Editing a minibinder against a DnaA N-terminal domain

The target, a DnaA N-terminal domain-containing protein from unclassified Acidobacteriota: MPAAPLYAILNSEAGGAEPSNRAMTIWDQVLDALRPKMPAEDFRRWFGATAHASDSGDQITVWVPTESIRRHIVLHYGDAIDRALAALGRQNTLVRLIVGGGDEDDEEE

The starting binder, 74 residues long: GEEEEEEEDEDEEFLEMLREALKELEKRIERLERNPDDPENARELEFARKMYEKVKRFYREEAERLRRRRRRHS

This is the structural model for those sequences.
Amino acid sequence: MPAAPLYAILNSEAGGAEPSNRAMTIWDQVLDALRPKMPAEDFRRWFGATAHASDSGDQITVWVPTESIRRHIVLHYGDAIDRALAALGRQNTLVRLIVGGGDEDDEEE
Amino acid sequence: GEEEEEEEDEDEEFLEMLREALKELEKRIERLERNPDDPENARELEFARKMYEKVKRFYREEAERLRRRRRRHS
């Protein structure tokens, strides 16, 4: 009989969108650094539905809703994200964007 | 002018993209709900439901914002 991991219950709030009420996630801090660097409409459109998924110290994982959003962020804001991380003292941290609910139905040509 | 019409087309494409994401999340949720015995599915289901609500709220807010923008313009 396999034992269910107890910390899976503690992680029922997956996505990390509501971390401790005292500390912002690293993704929240990156977003704060990015917000004044672009028009408000662009910030809202490309980052408004993103969510912090995890932070291992070496890698920040961020969920995005679609491949189109992921690609746009990588192409147009990758350097800005890198600079925001450097300003936060996280210049050695990689950001990984994952798409949830994405393209599972088109793998079978 | 003409740039405003182009922005409206991009806005509609963006809203359609969000609807597509909601549809894909619904399909993921339905699949996960069919296999409730797997504890990994329970965690993924919780996450997928939270993301569905986040995107749904975001879609509603963006649709309302764009509707207000068009009402002022017309």

The binder laid two helices across the target. At one end of the site were the target's charged helix residues E41, R44 and R45. The middle offered W63 and A51 on strands, and G48, A49 and P65 in loops. At the other end, a glycine loop, G100 to G102, led into an acidic tail.

Every structure and outcome here was computed, and none rests on a binding measurement. Each step edited the parent, meaning the best binder so far.

The first step, E62Q, was expected to reduce affinity. The binder's E62 had rested against target R44 and formed a salt bridge with it, whereas glutamine only grazed it. Losing both the charge pairing and the close fit probably outweighed a new contact between binder F58 and target R45.

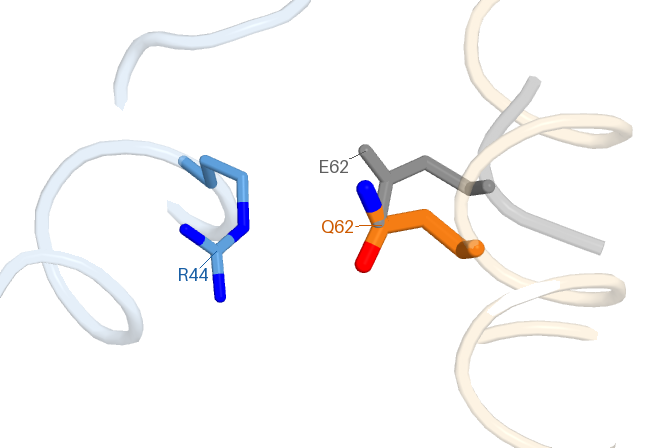
E62Q beside target R44, with the old side chain in gray, the new one in orange and the target's residues in blue. Throughout, dashed lines are the polar contacts of just the one model drawn; the description keeps to bonds found in a majority of the models.

V55H made the binder far less likely to bind, by the model. Valine, on the second helix, had touched the rings of target W63 and P65. With histidine, no reliable binding arrangement emerged, suggesting that a polar ring suited this hydrophobic spot poorly.

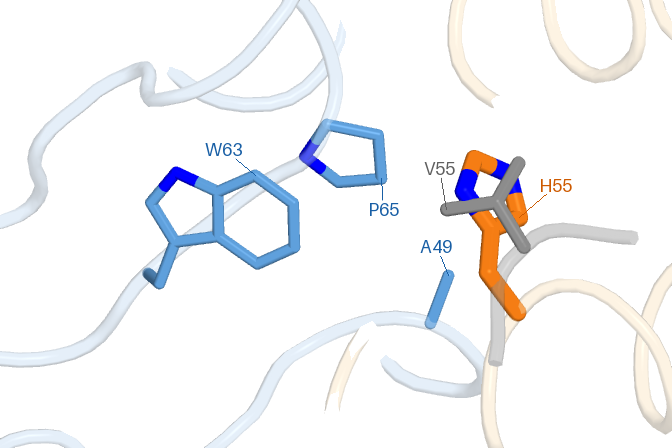
V55H with target A49, W63 and P65.

Together, F14E, F47A, K50A and R65A were expected to reduce affinity sharply. In the parent, F14 had leaned on target R45, F47 on target W63 and R65 on target R44, while K50 had no consistent partner. The variant could not be placed with confidence, and no single edit could be blamed.

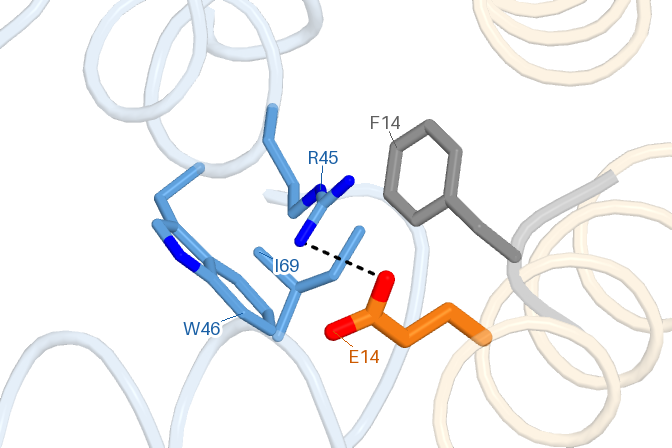
F14E with target R45, W46 and I69.

L25M, E46Q, K50N and E62M left predicted affinity about where it was. Binder residue 25 traded target W63 for G101, adding a backbone hydrogen bond, and binder A21 left target P65. Positions 46 and 50 still had no steady partners. M62 lay against target R44 without a salt bridge, so that bridge was dispensable in this combination.

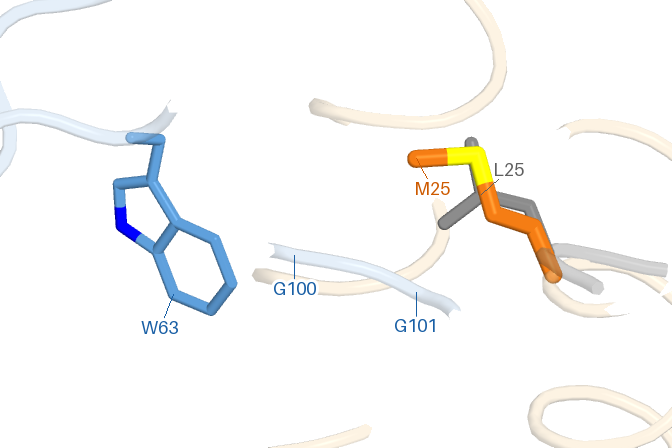
L25M with target W63, G100 and G101.

With R65K, the model judged binding less likely. Arginine had fitted against target R44 despite their matching charges. Lysine kept the nearby positive charge without the fit, a plausible reason for the decline. The binder also moved, separating its K54 from target A51.

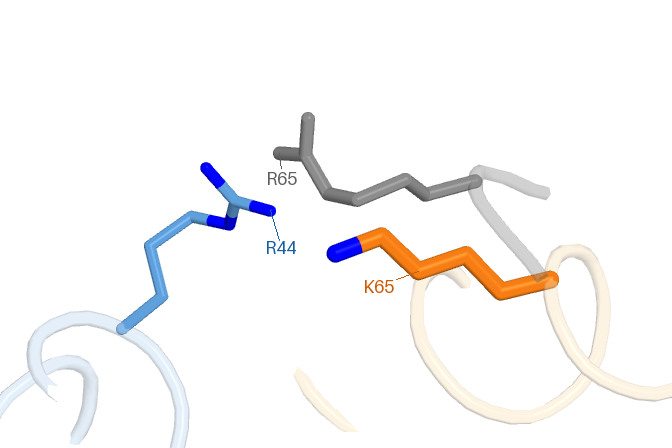
R65K beside target R44.

V55I was expected to reduce affinity. Isoleucine kept valine's contact with target P65 but lost the one with W63. Both side chains are hydrophobic, so shape may have been the issue.

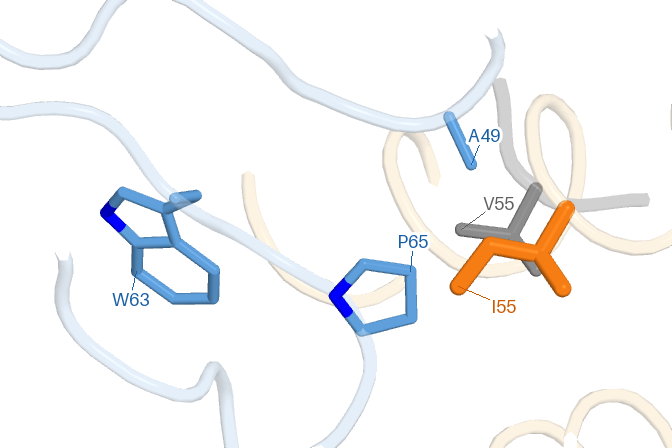
V55I with target A49, W63 and P65.

E24T made no real difference to predicted binding. Like glutamate, threonine touched target G101, and it removed a negative charge near target D105. The binder shifted, but relieving that possible repulsion brought no evident gain.

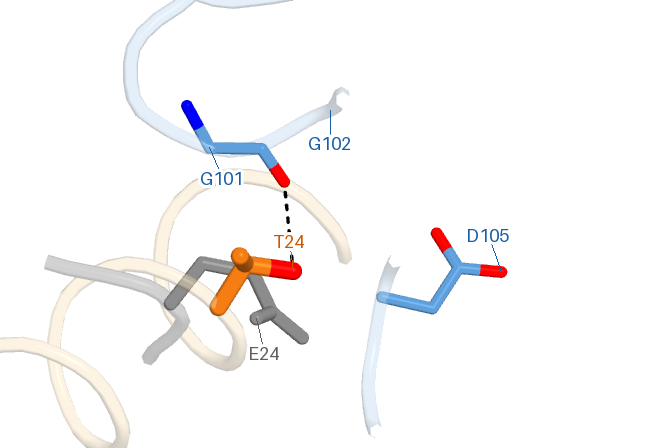
E24T with target G101, G102 and D105.

After R31D, the binder was about as likely to bind as before, by the model. The arginine's salt bridge to target E104 disappeared, the binder moved, and aspartate found no lasting partner. That bridge apparently contributed little.

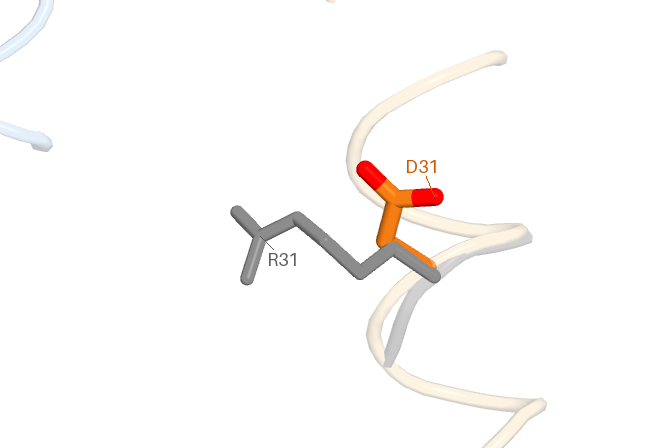
R31D, with the old binder overlaid on the new pose and no target residue near enough to draw.

The combination of E44K, M51Q, K54N and V55L was expected to enhance affinity, and it became the parent. The binder settled differently, its K44 just reaching the target's acidic D103 and D106. Q51 kept target W63 but lost A51, N54 gave up target A49 and A51, and L55 kept target P65 but lost W63. These mostly lost contacts did not explain the gain, and no edit could be credited alone. Since isoleucine at 55 had also lost W63, that contact could not be the whole story there.

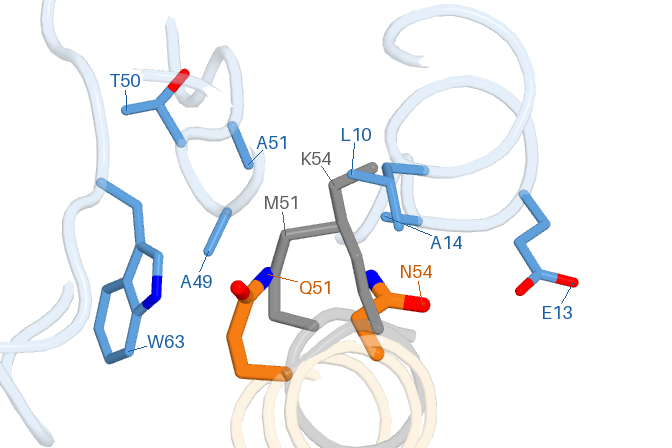
M51Q and K54N with target residues including A49, A51 and W63.

R28Y was expected to enhance affinity further and was carried forward. In this parent, R28 had lain against target G101, hydrogen-bonded to its backbone and formed a salt bridge with target D106. Tyrosine kept only the packing, in a shifted pose. Glycine leaves the backbone exposed, and a flat ring may have covered it well enough to repay the lost polar bonds.

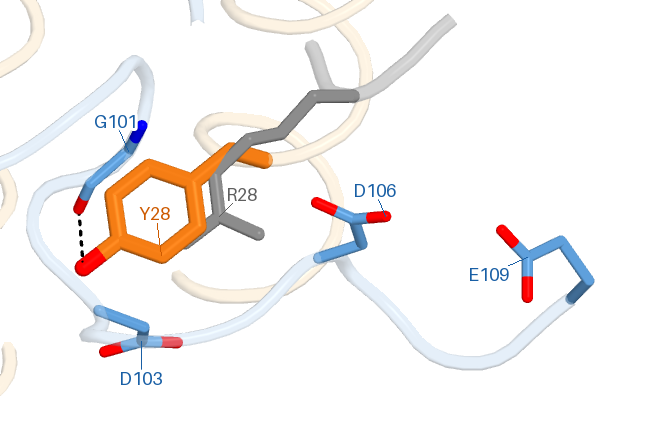
R28Y with target G101, D103, D106 and E109.

F58E was expected to cause a large drop in affinity. The phenylalanine had covered target R44, G48 and A49, but glutamate only brushed the latter two. The binder moved, bringing its M17 against target S68. Even with an arginine nearby, this patch seemed to need a broad nonpolar surface more than an opposite charge.

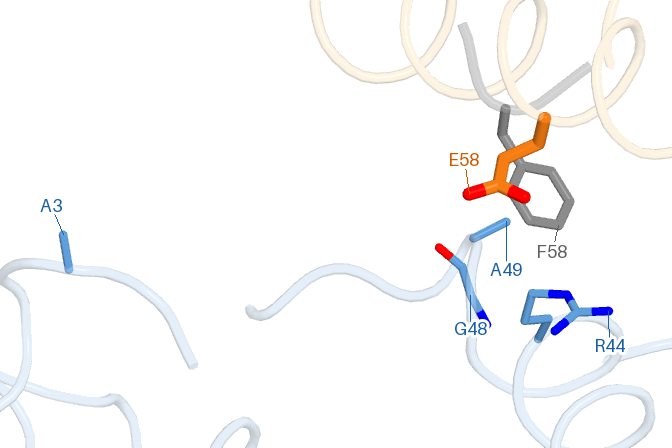
F58E with target A3, R44, G48 and A49.

Q51F left the modelled chance of binding essentially unchanged. Glutamine had touched target W63, and phenylalanine reached A51, V64 and P65 as well. As the binder shifted, its F47 met target H52 and its A48 met target W63, while its L25 lost W63. Wider contact did not amount to a better design.

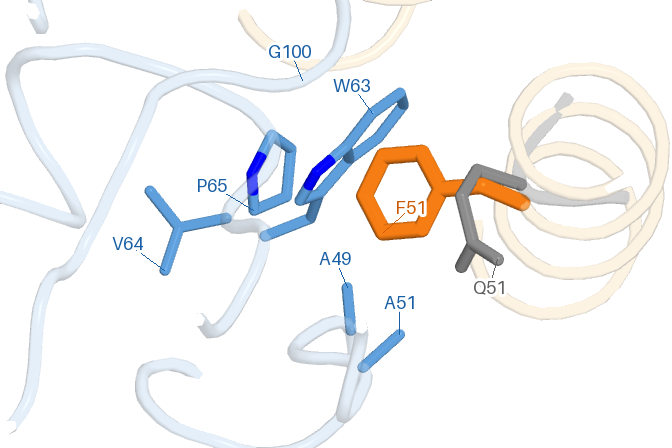
Q51F with target residues including A51, W63, V64 and P65.

A variant with F14W, A21E, K27I and E62W was much less likely to bind, by the model. The edits replaced the binder's partners for target R45, P65 and R44, along with K27, which had no regular contact. No dependable pose remained. Crowding by the tryptophans or a charge against proline could have been responsible, but these were not tested separately.

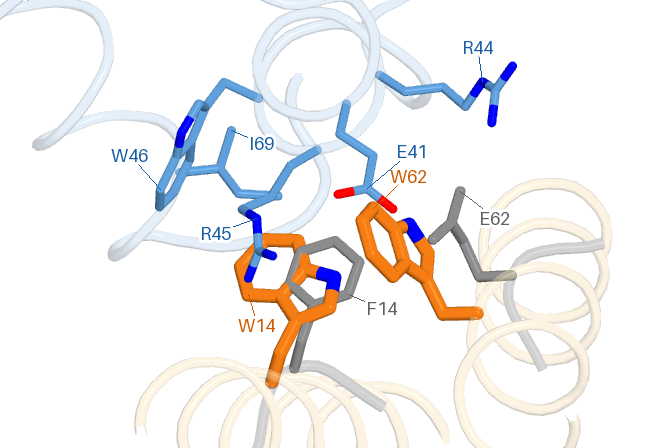
F14W and E62W with target residues including E41, R44 and R45.

For N54Y, the expectation was reduced affinity. Asparagine had made no steady contact, whereas tyrosine rested on target A49 and hydrogen-bonded to the backbone of target G48. The binder shifted too, but the new contacts themselves did not account for the decline.

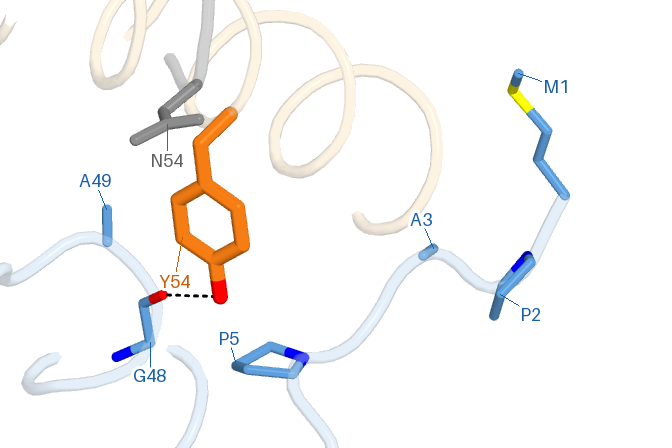
N54Y with target residues including G48 and A49.

E10F, R57W, E62A and R65G together made binding far less likely in the model. Neither new aromatic residue engaged the target, and the binder's faint contact from E10 to target R45 vanished. Alanine and glycine both lost target R44 as the pose changed. Stripping those contacts was a plausible cause, though glycine might also have destabilized the helix.

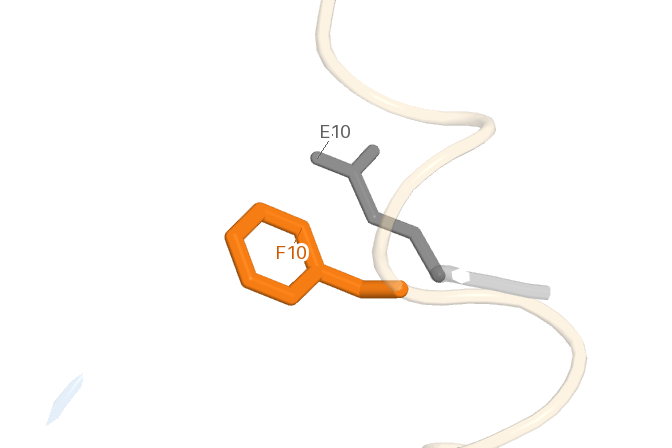
E10F, with the old binder overlaid on the new pose and no target residue near enough to draw.

R65I was expected to leave affinity much the same, so the parent stayed. Despite a shift, isoleucine still fitted against target R44, now without a like charge. Set beside the lysine result, this suggested that packing mattered more here than positive charge.

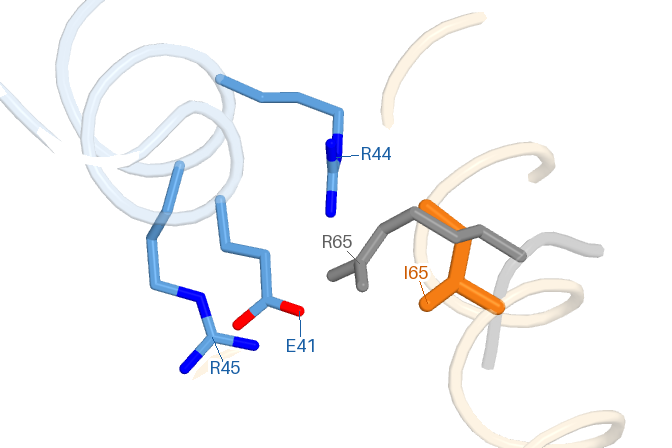
R65I with target E41, R44 and R45.

The set L25I, F47W, N54S and R69H was expected to reduce affinity. The binder moved, but I25 retained target W63, W47 retained target A53 and W63, and S54 just skimmed target L10. The clearest loss was the salt bridge from binder R69 to target E41, although its cost was not isolated.

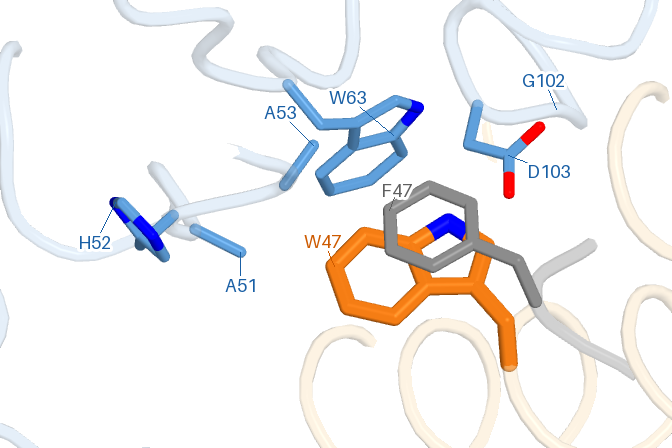
F47W with target residues including A53 and W63.

With A48Y, the binder was more likely to bind, by the model, and this became the parent. Alanine had made no consistent contact. Tyrosine lightly touched target W63, I98 and G100 to G102, and in the adjusted pose binder K44 formed a salt bridge with target D105. The ring may have helped by filling a gap, by repositioning the binder, or both.

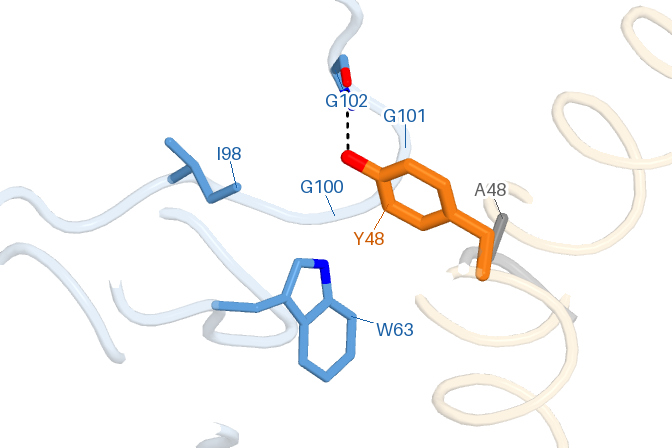
A48Y with target W63, I98, G100, G101 and G102.

Tried on this parent, R65I again left expected affinity about level and was not kept. Isoleucine preserved the contact with target R44, while binder K44 lost its bridge to target D105. Either that bridge counted for little or removing the like charge offset its loss.

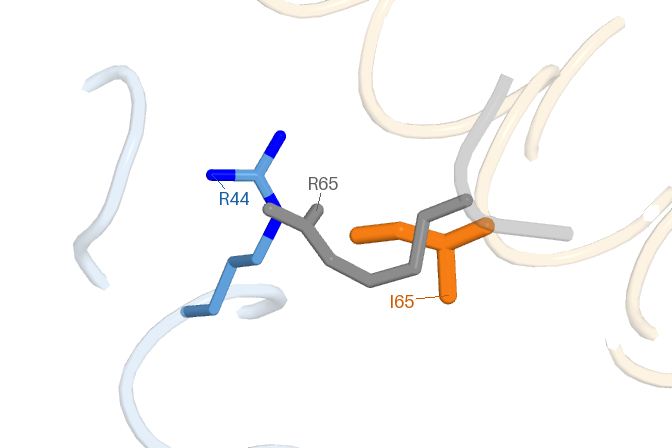
R65I beside target R44.

The best design overall carried R28Y, E44K, A48Y, M51Q, K54N and V55L. It had a confidently modelled interface and was far more likely to bind than the starting binder, by the model.

Its sequence: GEEEEEEEDEDEEFLEMLREALKELEKYIERLERNPDDPENARKLEFYRKQYENLKRFYREEAERLRRRRRRHS

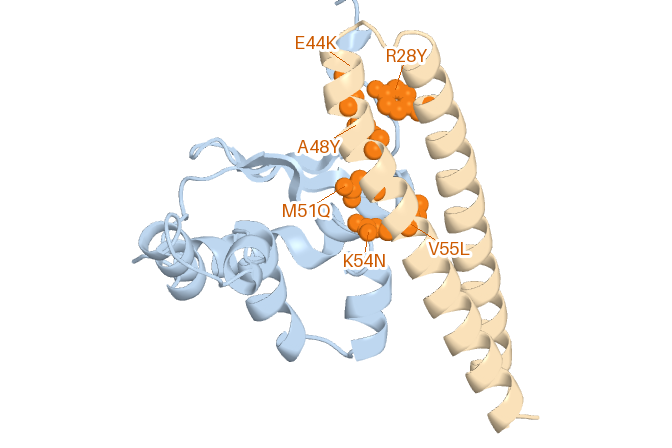
The final complex, with the target in pale blue, the binder in pale orange and side chains changed from the start as orange spheres.

The predictions favored a nonpolar core with aromatic cover for the target's exposed backbone. Binder F58 over target R44, G48 and A49 had strong support, and tyrosines at binder positions 28 and 48, near the glycine loop, each improved predicted binding. Binder L25, F47 and Q51 met target W63, while binder A21 and L55 met target P65. Position 55 was selective, accommodating valine or, alongside other edits, leucine. Binder F14 on target R45 and M17 on target T66 and I69 extended the interface, though neither was tested alone.

At the charged end, the predictions favored side chains that fitted against target R44: glutamate at binder position 62, with methionine tolerated in combination, and arginine or isoleucine at 65. Binder D11 and R69 kept salt bridges to target R45 and E41, while bridges to the acidic tail appeared more expendable. The substitutions to avoid on the binder, by the model, were glutamate at 58, histidine or isoleucine at 55, tyrosine at 54, glutamine at 62 and lysine at 65.